A binder for this site on a DUF397 domain-containing protein from Streptomyces faces a mixed chemical problem. Lysines and arginines lie among acidic and hydrophobic residues, across β-strands and loops. Charged groups pay to shed water, so burying them generally requires well-placed partners.

Target sequence: MARLYLEKLKCVTTEGWSGFDEPRLIVQDRGTVWNGTVLGDRMFTVKYDCDFTGTIAVSLGELGASGGDGELGEQRITDTPGERSLRFRADGAEYRLLYAVE

The starting binder is an antibody Fv: VH: QVQLVQSGAEVRKPGASVTVSCKTSGYTFRYYEIVWVRQAPGQGLEWMGVIDPYFDESYFAQKFKGRVTLTRDTSTSTVFMELSSLRSDDTAIYYCARFYEDDSLKVGFQSIGFWGQGTLVTVSS VL: DIVMTQSPLSLPVTPGEAASISCRSSQSLVNRIGNNYLDWYLQKPGQSPQLLIYLASNRFTGVPHRFSGSGSGTEFTLKISRVEAEDVGVYYCMQSFGPFTFGQGTKVEIK

The two are predicted to dock like this:
């Protein structure tokens, strides 16, 4: 049993904006756990936690988008303790999700 | 308790630079951005910029790009705001502040919940 | 930039009266889920600003229930149901939908 902490979501833009206006974070078997409005280079506190075993999937998508799990795909977090980040990429933008496992 | 304590008042001549410090306590420094807002005498509030202490990255209101530098010292949980090429209309109280969070809403938002005491910077010849 | 316009700019009140402050934005502040990125702040004389209301209608910790926020989209209202002497100061709205901008402020005074 490990505990996941999603802490911060940062949008880092490059020249030309092509990222999401309204990103949402999706956690395996828990649904959308956070959403917001992101315009330009901004960082948001997410502050979500949950228990998990083995691995857990986290996805980033656009709020209101149709289809399945997040548009930037899903990434798996292992139960290895530590503070890390996930990188989700779109044309001209990069999203960094700071998380910890305990 | 979340606290932001700023350095004392400063007097400068036009063309000089000034640095205001903002020492934080009562929370994990690297997890929260620090916002800078100023208020000229008798006037309203004006956003200047924000620093992300985790990545050491800063974002500025367009008006201040090129004149404001934000830095941090993680070992002392302190943020520094430097304003260069000072003009008389930079005379203001400068505030550092931190965003509030409300876990129950599951919504990302940027509301300025915790404010420093303010630092008066006076620019006069 | 999103322009925030407050009215009135000056509001003399008698203690015990209700007070109402309007804030209008040059564009919508509501996202697709219905969250309005509009805050209210009070700056008491000689003090730093303090958060009163976030996301249009949520009271910040410790804010008395006589303060309430309402509105959506481009028009927002802060109400004080029964003004007390400690409520004097300048009230600002602020939007965080885009790069932060504040209204001009509304000075509330005891008459």
């Amino acid at each position: 049993m490990a505990r996941l902490y999603l802490e911060k979501l940062k949008c880092v833009t490059t020249e030309g904006w092509s990222g999401f206006d309204e990103p949402r974070l999706i956690v395996q078997d828990r649904g959308t756990v956070w959403n917001g409005t992101v315009l330009g280079d901004r960082m948001f506190t997410v502050k979500y936690d949950c228990d998990f075993t083995g691995t857990i999937a986290v996805s980033l998508g656009e709020l209101g988008a149709s289809g399945g799990d997040g548009e930037l795909g899903e990434q798996r977090i292992t139960d290895t303790p530590g503070e890390r980040s996930l990188r989700f990429r779109a044309d001209g933008a990069e999203y960094r999700l700071l998380y910890a496992v305990e | 308790q979340v606290q932001l304590v700023q350095s004392g008042a400063e007097v400068r001549k036009p063309g000089a630079s000034v640095t205001v410090s903002c020492k934080t306590s009562g929370y994990t420094f690297r997890y929260y951005e620090i916002v800078w807002v100023r208020q000229a005498p008798g006037q309203g509030l004006e956003w200047m910029g924000v620093i992300d202490p985790y990545f050491d990255e800063s974002y500025f209101a367009q008006k201040f790009k090129g004149r404001v530098t934000l830095t941090r010292d993680t070992s002392t949980s302190t943020v520094f705001m430097e304003l260069s090429s000072l003009r008389s209309d930079d005379t203001a109280i400068y505030y550092c502040a931190r965003f509030y969070e409300d876990d129950s809403l599951k919504v990302g938002f940027q509301s300025i919940g915790f404010w420093g005491q303010g630092t008066l910077v006076t620019v006069s010849s | 930039d999103i322009v925030m316009t407050q009215s009135p700019l000056s509001l003399p009140v008698t203690p015990g009266e209700a007070a109402s402050i309007s804030c209008r934005s040059s564009q919508s502040l509501v996202n697709r889920i219905g969250n309005n990125y509009l805050d209210w702040y009070l700056q008491k004389p000689g003090q730093s600003p303090q958060l009163l209301i976030y996301l249009a209608s949520n009271r910040f910790t410790g804010v008395p229930h006589r303060f309430s926020g309402s509105g959506s989209g481009t028009e927002f209202t802060l109400k004080i149901s029964r003004v007390e002497a400690e409520d004097v100061g300048v009230y600002y709205c602020m939007q965080s939908f885009g790069p932060f901008t504040f209204g001009q402020g509304t000075k509330v005074e005891i008459k």

All structures and outcomes here are computed predictions, and none comes from an assay. H: and L: mark the binder's heavy and light chains, each numbered sequentially rather than by an antibody scheme; unprefixed residues belong to the target. Each round is compared with the parent, the best design so far, which carries forward unless stated otherwise.

Problem: In round 1, what follows from H:Tyr59His in CDR-H2 and H:Glu101Gly in CDR-H3?

Solution: Predicted binding is much weaker. In the parent, H:Tyr59 hydrogen-bonds to Lys10 and rests against Asp41, while H:Glu101 forms a salt bridge with Lys47. Histidine has less reach and glycine has no side chain, so both anchors may suffer, although the variant cannot be placed reliably.

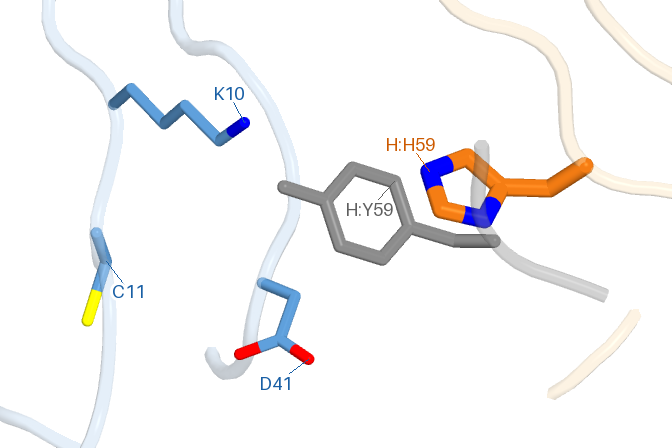
H:Tyr59His near Lys10 and Asp41, with the old side chain gray, the new one orange and target residues blue. Dashes in these pictures mark polar contacts in a single prediction; only those that persist from model to model count as bonds in the text.

Problem: How does round 2 fare with H:Asp103Trp in CDR-H3 and L:Tyr37His in CDR-L1?

Solution: Predicted affinity falls. Tryptophan cannot reproduce the salt bridge from H:Asp103 to Lys47, and histidine offers Thr37 a smaller ring than L:Tyr37 does. Either could matter; the new binding geometry is uncertain.

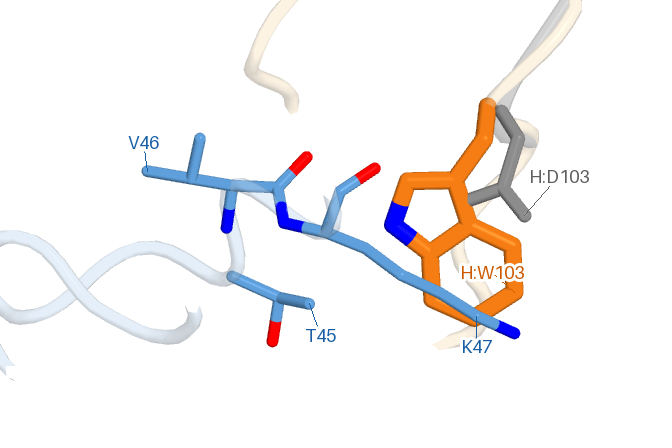
H:Asp103Trp overlaid on the parent's pose, near Thr45 and Lys47.

Problem: Round 3 shortens two side chains with H:Glu101Asp and, in CDR-L1, L:Arg32Ser. What happens?

Solution: Predicted binding is stronger, and this design becomes the parent. H:Asp101 keeps the Lys47 salt bridge. L:Ser32 gives up arginine's bridges to Glu22 and Glu62 but hydrogen-bonds to Glu22. Elsewhere, H:Asp52 gains a bridge to Lys8 and L:Phe97 meets Phe20. Shorter side chains may let the loops settle better, though neither replacement can be credited alone.

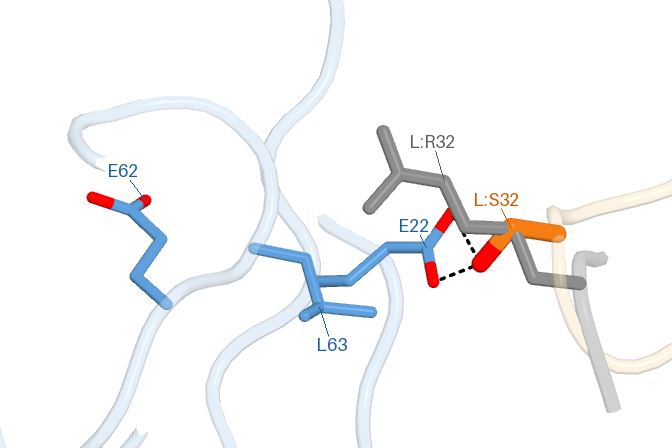
L:Arg32Ser beside Glu22, Glu62 and Leu63.

Problem: What does round 4 yield with H:Asp52Glu in CDR-H2, H:Gly108Phe in CDR-H3 and L:Ser32Leu?

Solution: The set is computed to be strongly unfavorable. No dependable pose emerges. The parent's H:Gly108 makes a backbone hydrogen bond with Asn35, a close approach that a phenyl ring could obstruct. Leucine also lacks serine's hydroxyl for Glu22, and glutamate lengthens the side chain that pairs with Lys8.

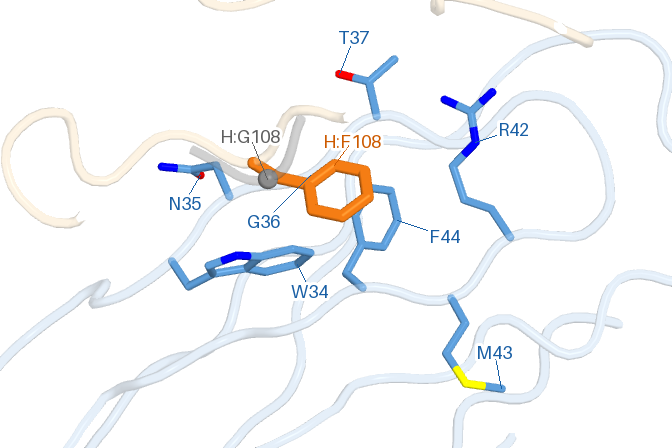
H:Gly108Phe overlaid on the parent's pose, near Trp34, Asn35 and Phe44.

Problem: Round 5 combines H:Arg30Lys in CDR-H1 with L:Gly98Pro and L:Pro99Leu in CDR-L3. What is the effect?

Solution: Predicted affinity drops sharply. In the parent, H:Arg30 pairs with Glu83 and the L:Gly98 backbone hydrogen-bonds to Arg42. Lysine preserves the charge, but moving a proline could reshape CDR-L3. This remains an inference, since the variant's placement is unresolved.

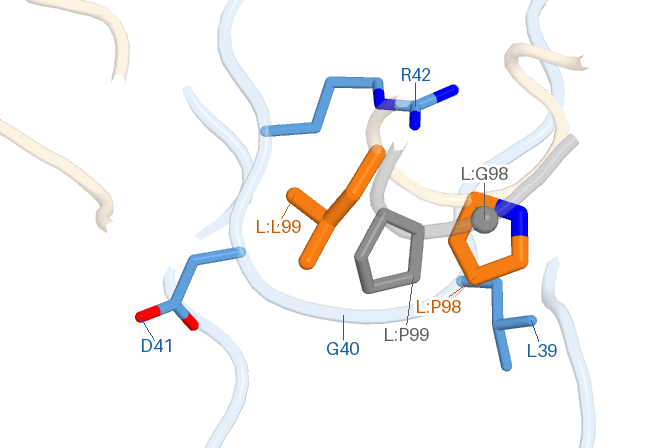
L:Gly98Pro and L:Pro99Leu overlaid on the parent's pose, near Leu39 and Arg42.

Problem: What comes of H:Asp52Asn with L:Gly98Lys and L:Phe100Tyr, both in CDR-L3, in round 6?

Solution: Predicted binding is much stronger, making this the new parent. Position H:52 loses its Lys8 salt bridge, L:98 loses its backbone bond to Arg42, and all three new residues only graze the target. However, the binder shifts: H:Tyr31 now packs against Lys8 and Leu98, and H:Arg30 against Glu83. The benefit may lie in this reseating, with no single replacement identifiable as its cause.

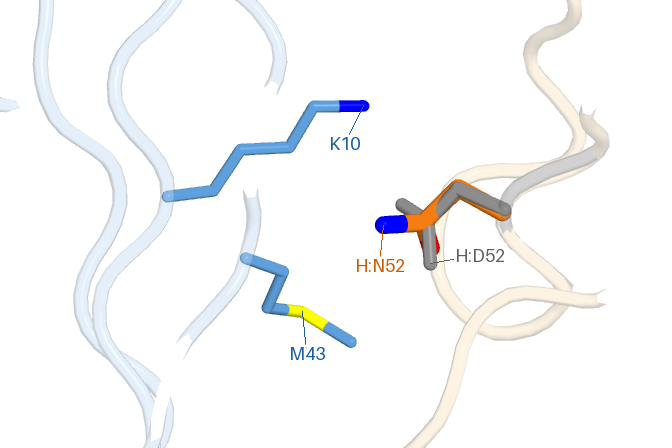
H:Asp52Asn near Lys10 and Met43, with the earlier binder overlaid on the new pose.

Problem: Round 7 introduces H:Phe55Tyr and H:Tyr59Thr in CDR-H2, plus H:Phe109Ile in CDR-H3. How does it compare?

Solution: The combination is predicted to impair binding greatly. H:Tyr55 retains phenylalanine's contacts with Ser85, Arg96 and Leu98, even adding a hydrogen bond to Ser85. The other two positions lose their light contact with the target, while backbone bonds from H:Tyr31 to Lys8 and from H:Gln110 to the Met43 main chain disappear. The removed rings may have supported the loops.

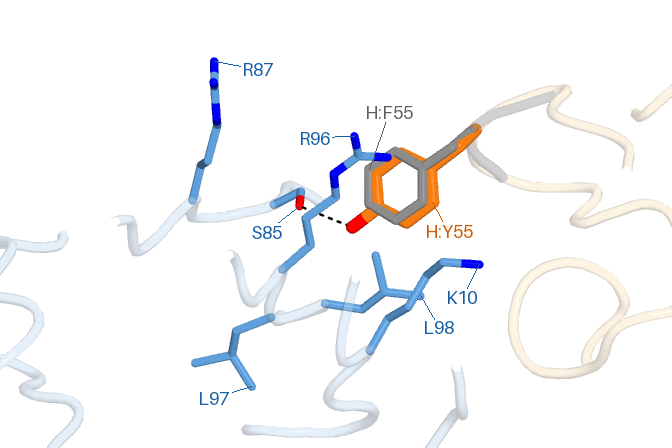
H:Phe55Tyr among Lys10, Ser85, Arg96 and Leu98.

Problem: What happens in round 8, which pairs the reversions H:Asn52Asp and L:Tyr100Phe with H:Asp103Glu?

Solution: Predicted binding is weaker. H:Asp52 forms a salt bridge with Lys10, H:Glu103 trades contact with Thr45 for a bridge to Lys47, and L:Phe100 still just brushes Arg42. Yet the pose moves, costing H:Glu33 its Lys10 bridge and H:Tyr54 its Ser85 contact. New ion pairs apparently need not repay the contacts they displace.

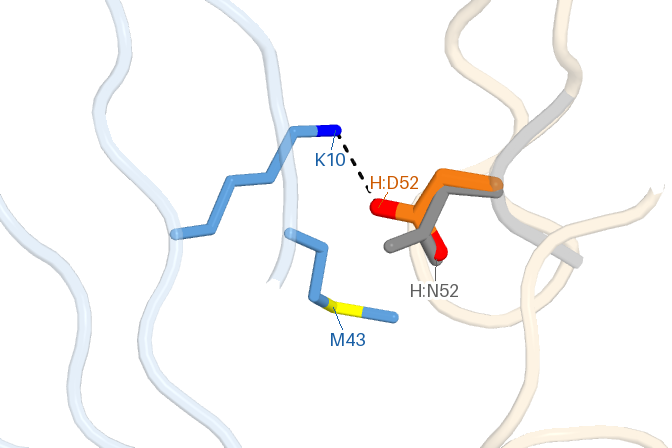
H:Asn52Asp near Lys10 and Met43, with the parent overlaid on the new pose.

Problem: In round 9, how do H:Glu57Ser in CDR-H2 and L:Lys98Arg affect the design?

Solution: Predicted affinity falls steeply. L:Arg98 reaches Asp21 for a salt bridge and lies against Val38, but serine cannot maintain the bridge from H:Glu57 to Arg96. H:Tyr31 also loses Leu98. The gain on the light chain may be too little to offset this loosening along the strands.

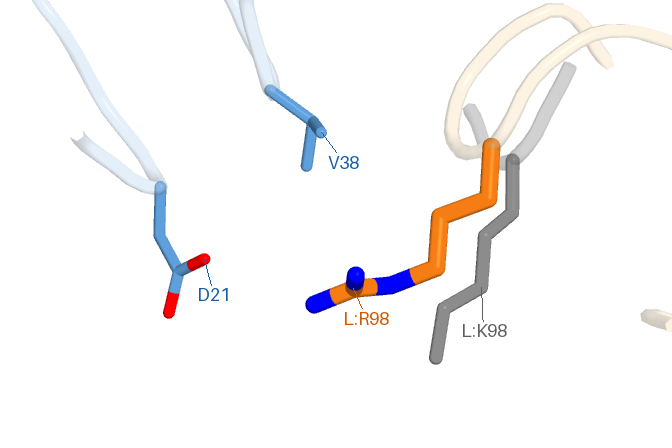
L:Lys98Arg near Asp21 and Val38, with the parent overlaid on the new pose.

Problem: What is the result of H:Tyr54Gln in CDR-H2 and H:Asp101Phe in round 10?

Solution: Together they are computed to be highly unfavorable. In this parent, H:Asp101 pairs with Lys8 and hydrogen-bonds to both the side chain and backbone of Thr45. Phenylalanine touches Thr45 and Lys47 but cannot supply those polar bonds. Glutamine retains little of tyrosine's packing against Ser85 and Leu98, and the binder shifts.

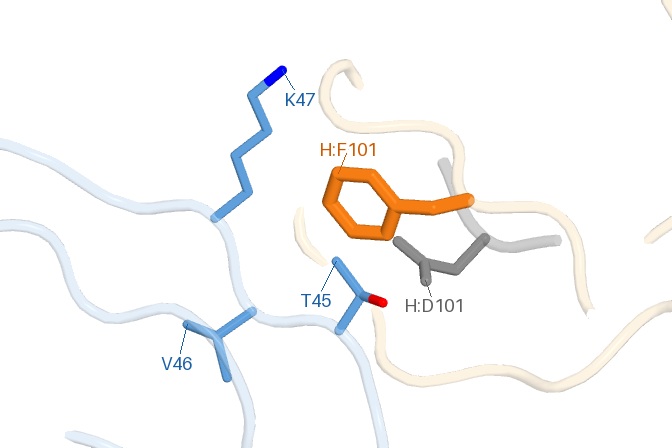
H:Asp101Phe near Thr45 and Lys47, with the parent overlaid on the new pose.

Problem: Round 11 removes two hydroxyls through H:Tyr31Phe in CDR-H1 and L:Tyr37Phe. Does it matter?

Solution: The pair is predicted to impair binding. L:Phe37 still contacts Leu39, and H:Phe31 keeps Glu7 and Lys8 but loses Leu98. Despite new salt bridges elsewhere, H:Glu33 parts from Lys10 and H:Gln110 loses its bond to the Met43 backbone. The hydroxyls may help position the interface indirectly.

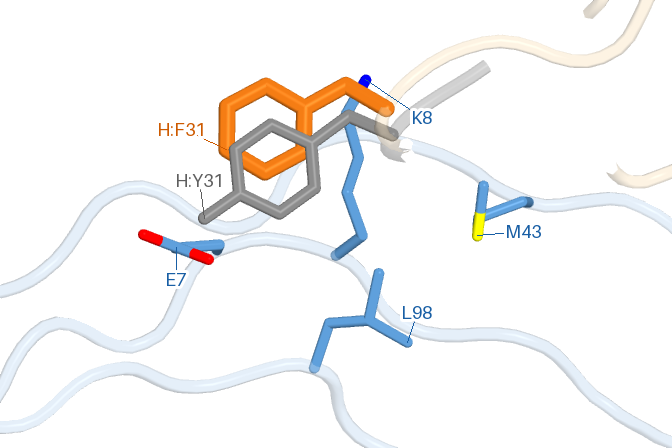
H:Tyr31Phe among Glu7, Lys8, Met43 and Leu98.

Problem: How does CDR-L1 respond to L:Ser32Gly and L:Tyr37His in round 12?

Solution: Predicted binding is far weaker. The parent's L:Ser32 sits against Phe20 and its L:Tyr37 against Leu39. Both replacements offer less surface to these hydrophobic partners, and glycine may loosen the loop. The model gives no trustworthy arrangement to check this against.

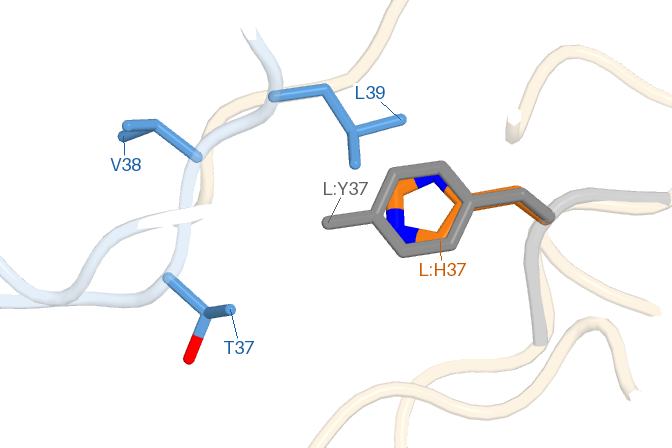
L:Tyr37His overlaid on the parent's pose, near Thr37, Val38 and Leu39.

Problem: Round 13 makes H:Glu33Leu in CDR-H1, H:Phe55Gln, and H:Lys106Leu in CDR-H3. What follows?

Solution: Predicted affinity falls markedly. Leucine at H:33 might suit neighboring Met43 but cannot pair with Lys10. Glutamine removes the ring against Arg96 and Leu98, and the H:106 replacement alters a residue that lies on Trp34 and bonds to the Thr37 backbone. With the pose undetermined, these possible costs cannot be separated.

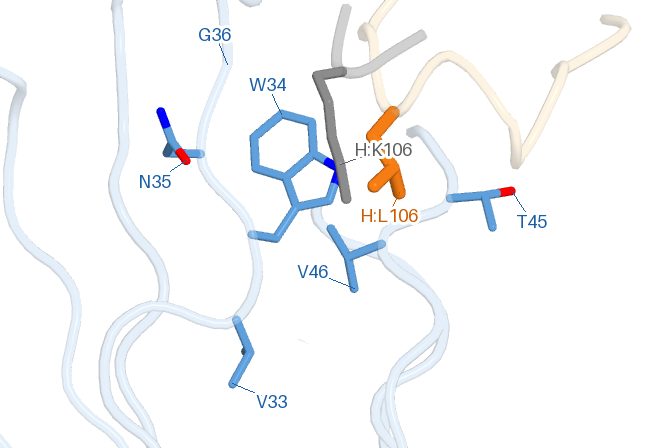
H:Lys106Leu overlaid on the parent's pose, near Trp34 and Asn35.

Problem: In round 14, what do H:Tyr32His in CDR-H1, H:Tyr54Gln, and L:Ser96Lys in CDR-L3 do?

Solution: They are predicted to impair binding severely, leaving the complex poorly defined. H:Tyr32 has only marginal target contact, but the H:Tyr54 ring is again taken from Ser85 and Leu98. The L:Ser96 backbone hydrogen-bonds to Arg42, so lysine there could bring like charges together.

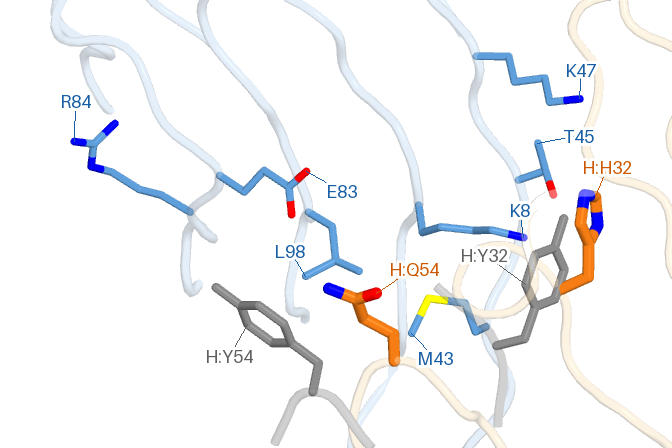
H:Tyr54Gln and H:Tyr32His near Lys8, Met43 and Leu98.

Problem: Round 15 puts hydrophobic residues into CDR-H1 with H:Arg30Leu and H:Glu33Ile. How does it fare?

Solution: Predicted binding is much weaker. Neither newcomer can form the parent's salt bridges, from H:Arg30 to Glu83 and from H:Glu33 to Lys10. Leaving those target charges without their partners is a plausible cost, though the variant's own contacts are uncertain.

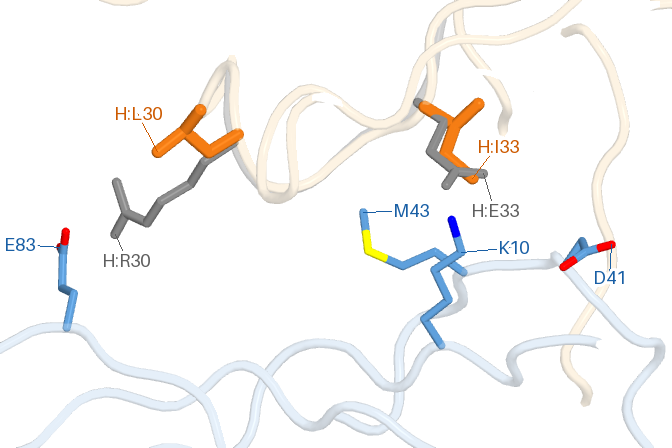
H:Glu33Ile and H:Arg30Leu overlaid on the parent's pose, near Lys10, Met43 and Glu83.

Problem: What does round 16 show for H:Phe55Leu and L:Tyr37Gly?

Solution: Predicted affinity is greatly reduced. H:Leu55 still meets Arg96 and Leu98 but no longer Ser85, and L:Gly37 scarcely reaches Leu39. H:Tyr31 and H:Tyr54 lose some packing too. The smaller residues probably cover the target's surface less well.

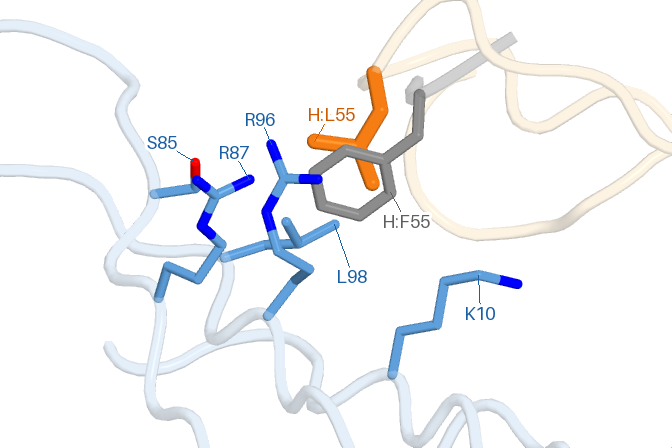
H:Phe55Leu among Ser85, Arg96 and Leu98.

Problem: What happens with H:Glu33Tyr, H:Asp101Glu and, also in CDR-H3, H:Gln110Tyr in round 17?

Solution: These replacements are computed to be very unfavorable. Tyrosines remove the charge facing Lys10 and the amide that bonds to the Met43 backbone. Glutamate keeps the charge at H:101 but may overshoot aspartate's fit with Lys8 and Thr45. Crowding is plausible, although no reliable structure confirms it.

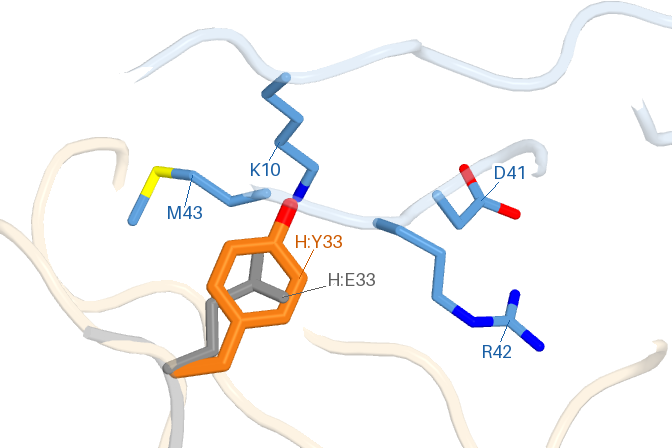
H:Glu33Tyr overlaid on the parent's pose, near Lys10 and Met43.

Problem: How do H:Arg30Leu, L:Ser32Glu and L:Tyr100His work together in round 18?

Solution: Predicted binding is far weaker, and the binder's position is unclear. Leucine again cannot pair with Glu83, while glutamate would bring a charge near hydrophobic Phe20 and acidic Glu22. The parent's faint contact between L:Tyr100 and Arg42 says little about histidine's part.

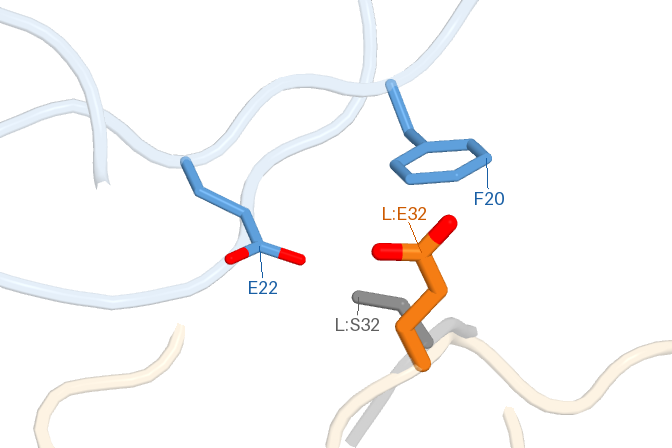
L:Ser32Glu overlaid on the parent's pose, near Phe20 and Glu22.

The best design overall comes from round 6 and carries H:Asp52Asn, H:Glu101Asp, L:Arg32Ser, L:Gly98Lys and L:Phe100Tyr. Its predicted binding is much stronger than the start's, and its interface is modelled with confidence.

Final sequence: VH: QVQLVQSGAEVRKPGASVTVSCKTSGYTFRYYEIVWVRQAPGQGLEWMGVINPYFDESYFAQKFKGRVTLTRDTSTSTVFMELSSLRSDDTAIYYCARFYDDDSLKVGFQSIGFWGQGTLVTVSS VL: DIVMTQSPLSLPVTPGEAASISCRSSQSLVNSIGNNYLDWYLQKPGQSPQLLIYLASNRFTGVPHRFSGSGSGTEFTLKISRVEAEDVGVYYCMQSFKPYTFGQGTKVEIK

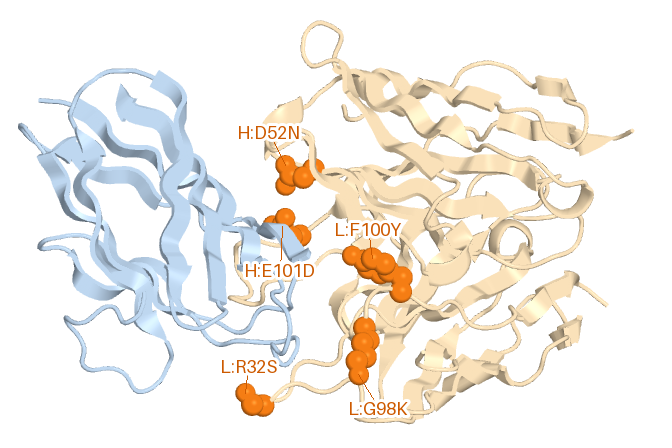
The whole final complex, with the target pale blue, the binder pale orange and side chains that differ from the start as orange spheres.

Because every round changes several residues, preferences at individual positions are inferences. The predictions favor charges placed at specific partners: arginine at H:30 for Glu83, glutamates at H:33 and H:57 for Lys10 and Arg96, and a short aspartate at H:101 for Lys8 and Thr45. They also favor aromatic cover around Leu98 from H:Tyr31, H:Tyr54 and H:Phe55, and against Leu39 from L:Tyr37 and L:Phe97.

Small residues appear to suit close approaches, with serine at L:32 beside Phe20 and glycine at H:108. Backbone hydrogen bonds complete the modelled interface, from H:Lys106 and H:Gly108 to Thr37 and from CDR-L3 to Arg42, along with the bond from H:Gln110 to the Met43 main chain. H:Asn52, L:Lys98 and L:Tyr100 are best kept as a set, despite their slight direct contact.

The predictions argue against replacing paired charges with hydrophobic groups, shrinking the aromatic side chains, crowding close backbone contacts, or adding a salt bridge at the expense of the surrounding fit.